Student: The target is a DUF4352 domain-containing protein from Agromyces.

Target sequence: MSGGPLQLALRVDRAPGEDAALVRVTLTVTNTGSDPIAPGVFGSELIVNGESDPSWRLAMNGAVEPELVQLPPERSAELVRDLRVSGLRAGPNEFVGRIGDVQSDPAVLDLP

Starting binder: QYYEFNVDNLSEKELKLLVELYKDFIEENGKDEKKAKKFFKDYFKRLIVYASEEDLKKVLRKIKKYIEEN

Backbone model:
């Protein structure tokens, strides 16, 4: 999906609980157009510090809500996963969600 | 809606991730097959990936084979 009605936003937080290695990733897909679209979330990538995260790719073998498969006009839908993400460093970590040529703005998670 | 999980289609990066999880698991818990299967069952459940008992057995076999060969 190039340059069209699909927009992506990403939020990354520490996951709740005692496991410091888990992050909660929220990928929001928005259809800004007037027709339904298929966002393509099963092909999405989570880019962590420049590398595609394999735990995100594993999660894309799983279940998603129907709106993430076919997104009505002017609607948003969220895909939320708790992941043990590869490649985290102390200090700032940069995350980008990507579907085809569409990317989210970077999200930064600053770790101790 | 979801894709059916197929252990035979794991990428090299995905398998390496699972291998590292297993190594961390045995460092903390020792080698216990039943506990390892439960650990991966819970791991896949968190990812909302439906892995059968047979899938879990296959995952562990692939992990152990990778470790033996590397």
């Amino acid at each position: 999906m190039s340059g069209g009605p699909l927009q992506l936003a990403l939020r990354v937080d520490r996951a709740p609980g005692e496991d410091a290695a888990l992050v909660r990733v929220t990928l929001t897909v928005t259809n800004t157009g007037s027709d339904p679209i298929a966002p393509g979330v099963f092909g999405s990538e989570l880019i962590v510090n420049g590398e595609s995260d394999p735990s995100w790719r594993l999660a894309m073998n799983g279940a998603v809500e129907p709106e993430l498969v076919q997104l009505p006009p002017e609607r948003s839908a969220e895909l939320v996963r708790d992941l043990r993400v590869s490649g985290l460093r102390a200090g700032p970590n940069e995350f980008v969600g990507r579907i085809g040529d569409v990317q989210s703005d970077p999200a930064v998670l600053d770790l101790p | 809606q979801y894709y059916e999980f197929n252990v035979d289609n794991l990428s090299e990066k995905e398998l390496k991730l699972l291998v590292e999880l297993y190594k961390d698991f045995i460092e903390e818990n020792g080698k216990d097959e039943k506990k390892a299967k439960k650990f991966f069952k819970d791991y896949f459940k968190r990812l909302i990936v439906y892995a059968s008992e047979e899938d879990l057995k296959k995952v562990l076999r692939k992990i152990k084979k990778y470790i033996e060969e590397n």

All structures and outcomes here come from computation, with nothing measured in an assay.

Would L10I hurt how this binder sticks to the target?

Tutor: No, it's predicted to help. Leucine and isoleucine at this loop position both just graze the target's Leu58, while the binder's Glu14 gains a contact with target Pro54. The branched side chain may subtly reposition the neighbouring helix. L10I enters the running best.

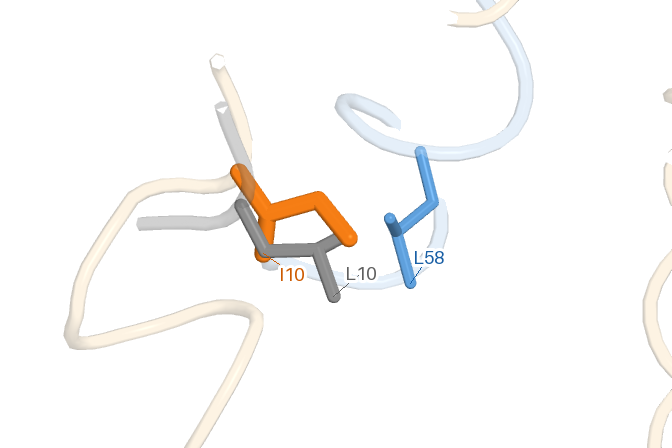
L10I near target Leu58, with the old side chain gray, the new one orange and target residues blue. In every panel, a dashed line is a polar contact in that particular model; the text follows the consensus of the predictions, so the two can differ.

Student: Suppose L18M were introduced. What would happen to binding?

Tutor: It would probably weaken sharply. Leu18, in the binder's first helix, rests against target Leu58, and with methionine no reliable complex is predicted. Both are hydrophobic, so leucine's compact, branched shape may be what matters.

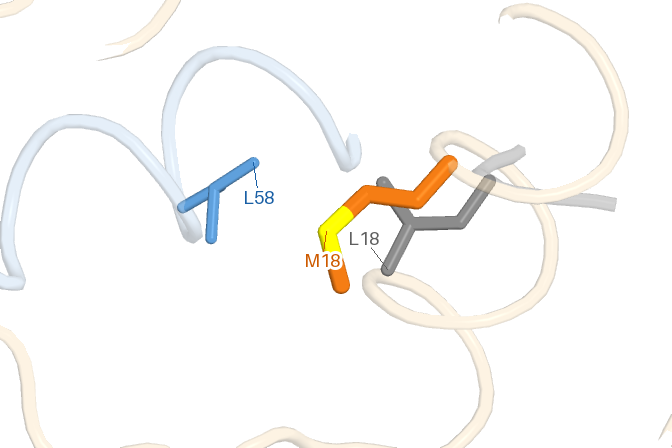
L18M beside target Leu58.

Student: I'm thinking about Y43L. Worth it?

Tutor: Probably not; binding is predicted to fall steeply, with no dependable pose. Tyr43, in the binder's second helix, only brushes target Ser55 and Leu58, which hardly explains so large a loss.

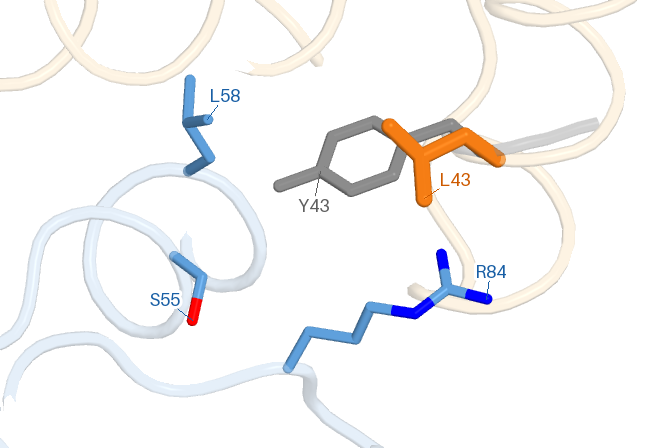
Y43L laid onto the earlier design's pose, near target Ser55, Leu58 and Arg84.

Student: Quick sanity check on F5Y: gain, loss, or wash?

Tutor: A large predicted loss. Phe5, in the binder's opening loop, lies against target Asn61, and the tyrosine version finds no convincing placement. The added hydroxyl may lack room or a hydrogen-bonding partner.

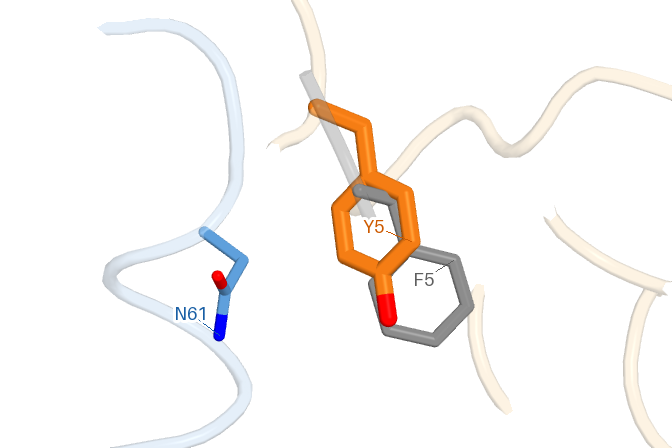
F5Y beside target Asn61.

Student: Imagine a version that differs from the running best only by R46W. How would its affinity compare?

Tutor: Lower predicted affinity. Arg46, in the second helix, contacts target Leu22 but sits near the like-charged target Arg84. Tryptophan removes that repulsion, yet only skims target Asp82 and Arg84. Binder Asn6 gains a backbone hydrogen bond to target Asn61, but binder Gln1 and Ile48 lose theirs to target Val64 and Ala63. The bulky ring may fit poorly.

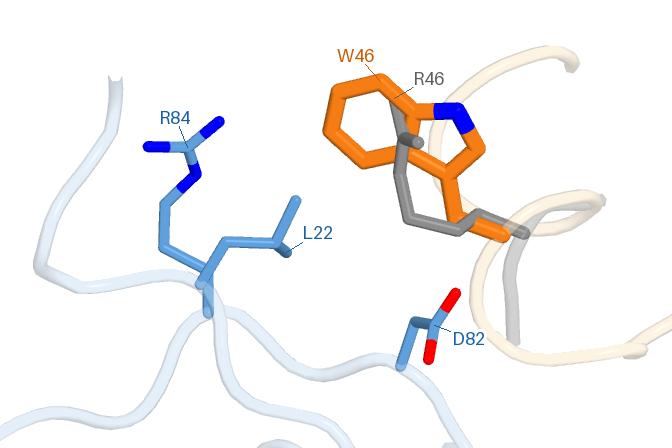
R46W with target Leu22, Asp82 and Arg84.

Student: Would Y3T/K13W hurt binding?

Tutor: Yes, it's predicted to hurt badly. Threonine in the opening loop still meets target Phe42, as tyrosine did. In the first helix, tryptophan trades Lys13's hydrogen bond to the target's Ser52 backbone for wider packing over Ser52, Asp53, Pro54 and Arg57. Binder Glu14 loses target Pro54, and binder Val49 loses target Asn61. Either change could be responsible.

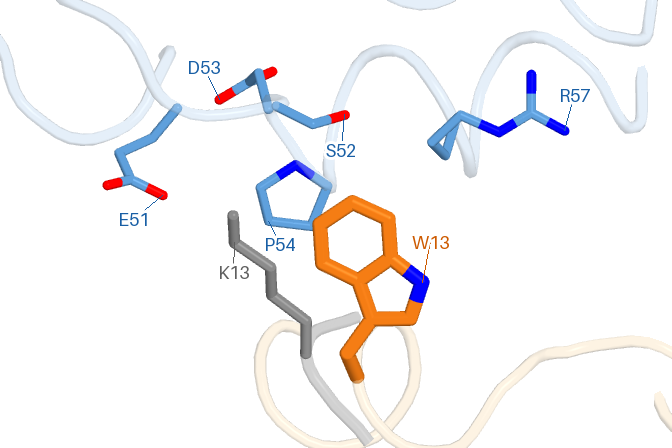
K13W with target Ser52, Asp53, Pro54 and Arg57.

Student: Suppose L47F went in. What would happen?

Tutor: Binding would probably weaken greatly, as no trustworthy pose emerges. Leu47, in the second helix, packs against target Ala59 while its backbone hydrogen-bonds to target Arg81. A rigid ring may be too large for that spot.

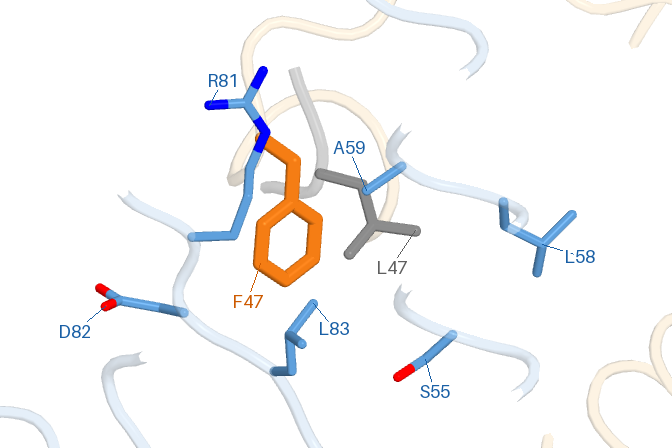
L47F laid onto the earlier design's pose, near target Leu58, Ala59 and Arg81.

Student: Is Y43K worth trying?

Tutor: Probably not; predicted binding collapses, with no settled pose. Lysine, like leucine, fails to replace a tyrosine that only lightly meets target Ser55 and Leu58. Perhaps the ring supports the binder's own fold.

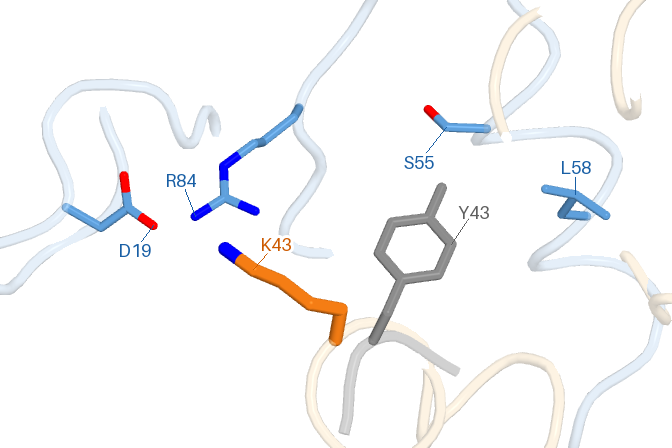
Y43K laid onto the earlier design's pose, near target Ser55, Leu58 and Arg84.

Student: I48G/V49I: gain, loss, or wash?

Tutor: A predicted loss. In the loop after the second helix, glycine keeps Ile48's backbone bond to target Ala63 but gives up packing against target Arg81. Ile49 retains Val49's contact with target Asn61 and swaps Ala59 for Leu58. Binder Gln1 also loses target Val64, and binder Arg46 loses target Leu22. Glycine may loosen the loop, though neither change is isolated.

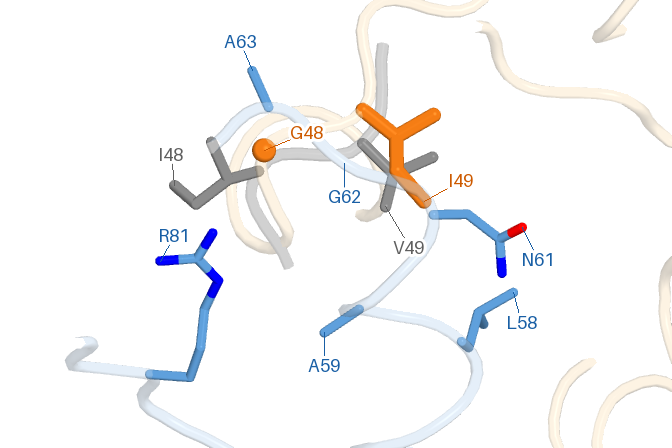
I48G/V49I with target Leu58, Ala59, Asn61, Ala63 and Arg81.

Student: How would a version differing only by R46Y compare?

Tutor: Much lower predicted affinity. Arginine's contact with target Leu22 gives way to no reliable complex at all. Together with tryptophan, this suggests that large aromatic rings suit position 46 poorly, even though they remove the charge near target Arg84.

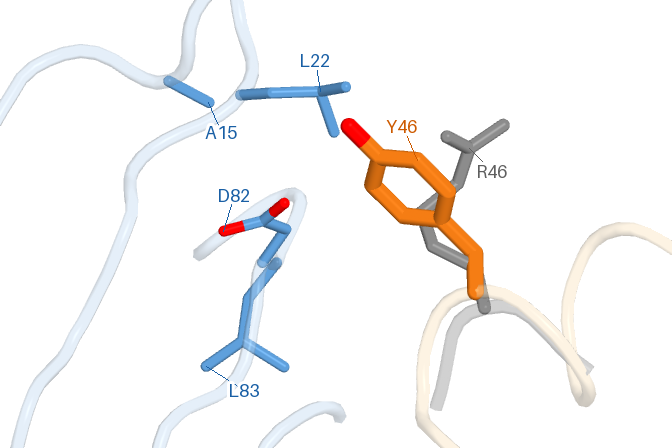
R46Y with target Leu22, Asp82 and Leu83.

Student: Would E14D/L47F hurt?

Tutor: Yes, severely, by prediction, and the pose becomes uncertain. Glu14, in the first helix, lies across target Pro54, Arg57 and Leu58, where shorter aspartate might not reach. But replacing Leu47 against target Ala59 was already this damaging alone, so we learn little about E14D.

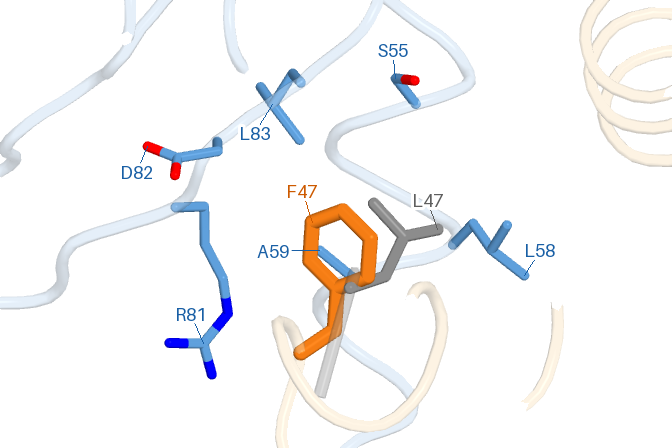
L47F with target Leu58, Ala59 and Arg81.

Student: Suppose we introduced L17T. What then?

Tutor: Binding would probably weaken drastically, leaving no credible pose. Leu17, in the first helix, covers target Pro54 and Ser55. Threonine is shorter, more polar and less comfortable in helices, any of which could undermine that packing.

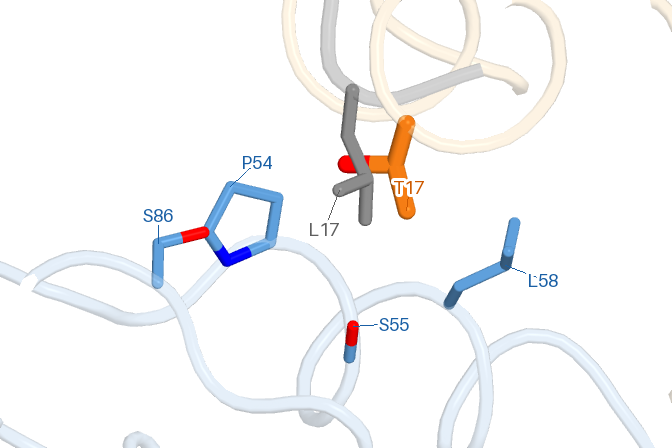
L17T with target Pro54, Ser55 and Leu58.

Student: What about I48K? Worth it?

Tutor: Probably, yes. A gain in binding is predicted. Lysine still packs against target Arg81 despite their like charges, and it hydrogen-bonds to the target's Val80 backbone in place of the backbone bond to Ala63. Binder Asn6 gains a bond to target Asn61 and binder Leu47 reaches target Leu58, while the binder's first two residues lose contacts. Lysine's long stem and polar tip plausibly suit this spot. I48K is carried forward.

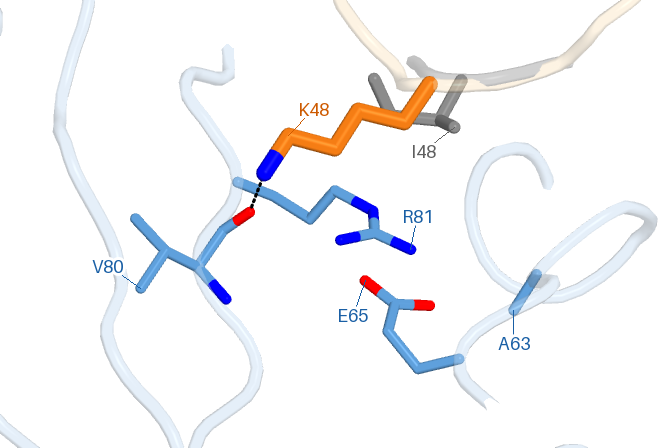
I48K with target Ala63, Val80 and Arg81.

Student: Quick check on Y2N/R46I: gain, loss, or wash?

Tutor: A predicted gain. In the opening loop, Asn2 contacts target Ala63 where Tyr2 met Val69. Ile46 keeps arginine's contact with target Asp82, drops Leu22 and carries no charge. Binder Tyr3 and Val49 both reach target Asn61, though the hydrogen bonds from binder Asn6 and Lys48 disappear. The credit can't be divided, and both changes join the running best.

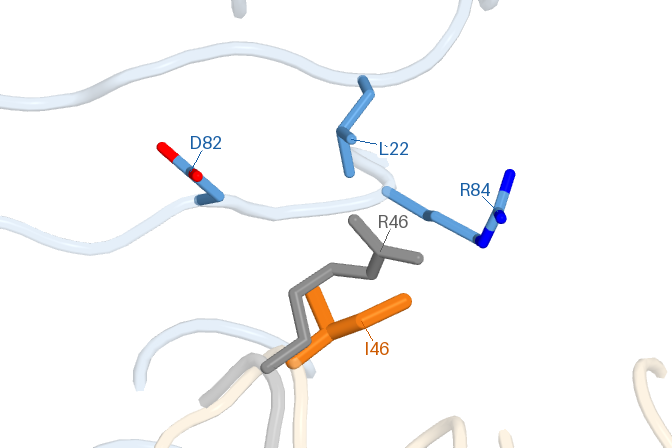
R46I with target Leu22, Asp82 and Arg84.

Student: Imagine a version differing only by D24E. How would it compare?

Tutor: Comparable predicted affinity. Neither acid at this first-helix position keeps steady contact with the target. A salt bridge appears between binder Lys13 and target Glu51, without evident benefit. Asp24 stays.

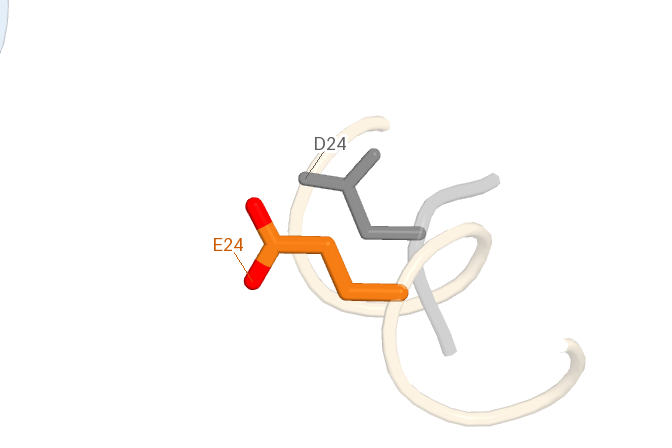
D24E, with no target residue close enough to be drawn.

Student: Would F5I/K48E hurt binding?

Tutor: Yes, it's predicted to hurt. Ile5 still touches target Asn61, and Glu48 turns the like-charge pairing with target Arg81 into a salt bridge, while binder Tyr3 shifts from target Asn61 to Ala63. Losing the Phe5 ring may outweigh the salt bridge, but this step can't separate the changes.

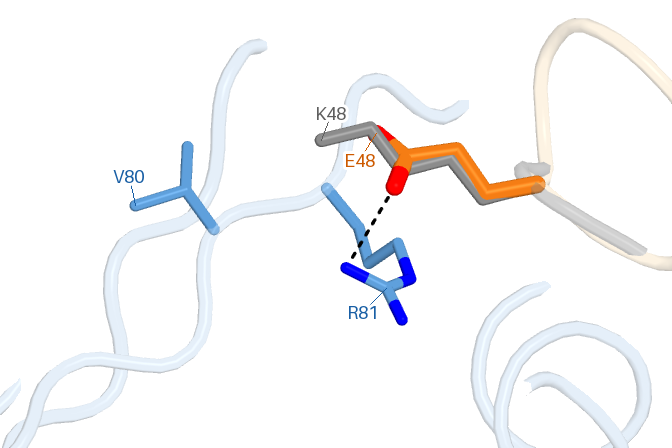
K48E with target Val80 and Arg81.

Student: Suppose Y3H/K37I were introduced. What would happen?

Tutor: Binding would likely improve. His3 keeps tyrosine's packing against target Phe42, hydrogen-bonds to the backbone of target Met60 and Gly62, and pairs its own backbone with target Ala63. Binder Asn2 and Phe5 gain bonds to the backbone of target Val64 and Asn61. Position 37, in the second helix, has no lasting target contact either way, so histidine is the likelier cause, though it isn't isolated here. Both changes are kept.

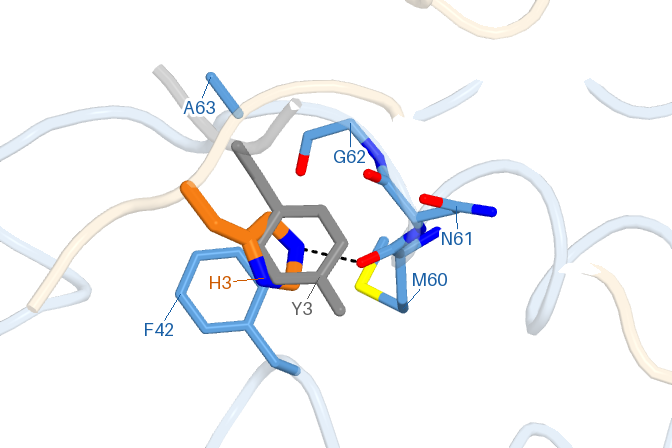
Y3H with target Phe42, Met60, Gly62 and Ala63.

Student: I'm thinking about H3F. Worth it?

Tutor: Probably not; binding is predicted to fall. Phenylalanine still packs against target Phe42, but the bonds to Met60, Gly62 and Ala63 vanish, and binder Asn2 loses target Val69. This suggests that histidine's ring nitrogens contribute something packing alone cannot.

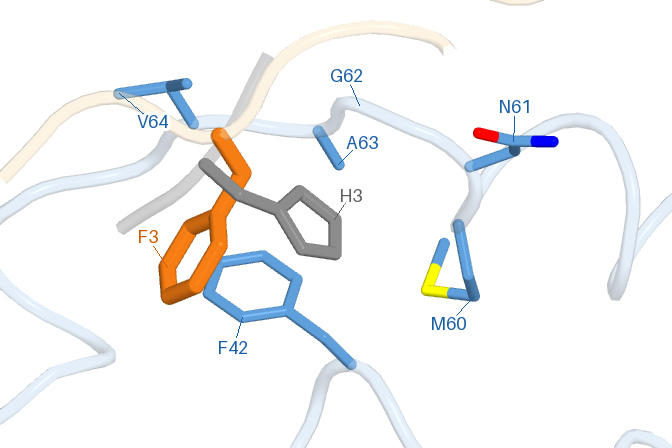
H3F with target Phe42, Met60, Gly62 and Ala63.

Student: And F5Y/E14V: gain, loss, or wash?

Tutor: A large predicted loss. Tyr5 touches target Leu58 and Asn61 but lacks Phe5's backbone bond to Asn61. Val14 keeps target Leu58 and loses Arg57. Binder Asn2 and His3 also lose their bonds to target Val64 and Met60. F5Y was very damaging alone earlier, so valine's share is unclear.

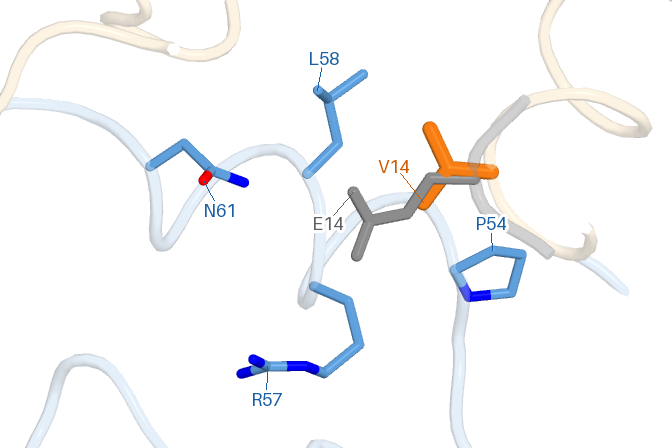
E14V with target Pro54, Arg57, Leu58 and Asn61.

Student: Which design comes out best overall?

Tutor: The one carrying Y2N/Y3H/L10I/K37I/R46I/I48K. It is predicted to bind far better than the start, with a confidently modelled interface.

Final binder: QNHEFNVDNISEKELKLLVELYKDFIEENGKDEKKAIKFFKDYFKILKVYASEEDLKKVLRKIKKYIEEN

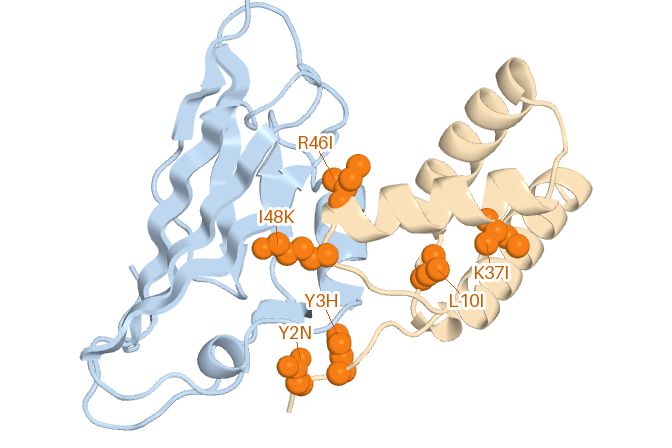
The whole final complex, with the target pale blue, the binder pale orange and side chains that differ from the start as orange spheres.

Student: So what does this target want from a binder?

Tutor: The predictions favor an opening loop that hydrogen-bonds along the target's backbone from Met60 to Val64. On the binder, that means Asn2, a polar ring at His3 against target Phe42, and Phe5 against target Asn61, with Ile10 further along.

They also favor leucines at binder positions 17, 18 and 47, covering target Pro54, Ser55, Leu58 and Ala59. Binder Glu14 and Val49 flank that patch, though neither was changed alone, and Tyr43 seems needed despite its light contact. By the target's strands, binder Lys48 suits Arg81, and Ile46, which arrived together with Asn2, meets Leu22 and Asp82 in the final model.

The predictions argue against large aromatics at binder positions 46 and 47, tyrosine at 5, phenylalanine at 3, threonine at 17, methionine at 18, and leucine or lysine at 43. Even similar-looking replacements can be costly here, and a new salt bridge is no guarantee of better predicted binding.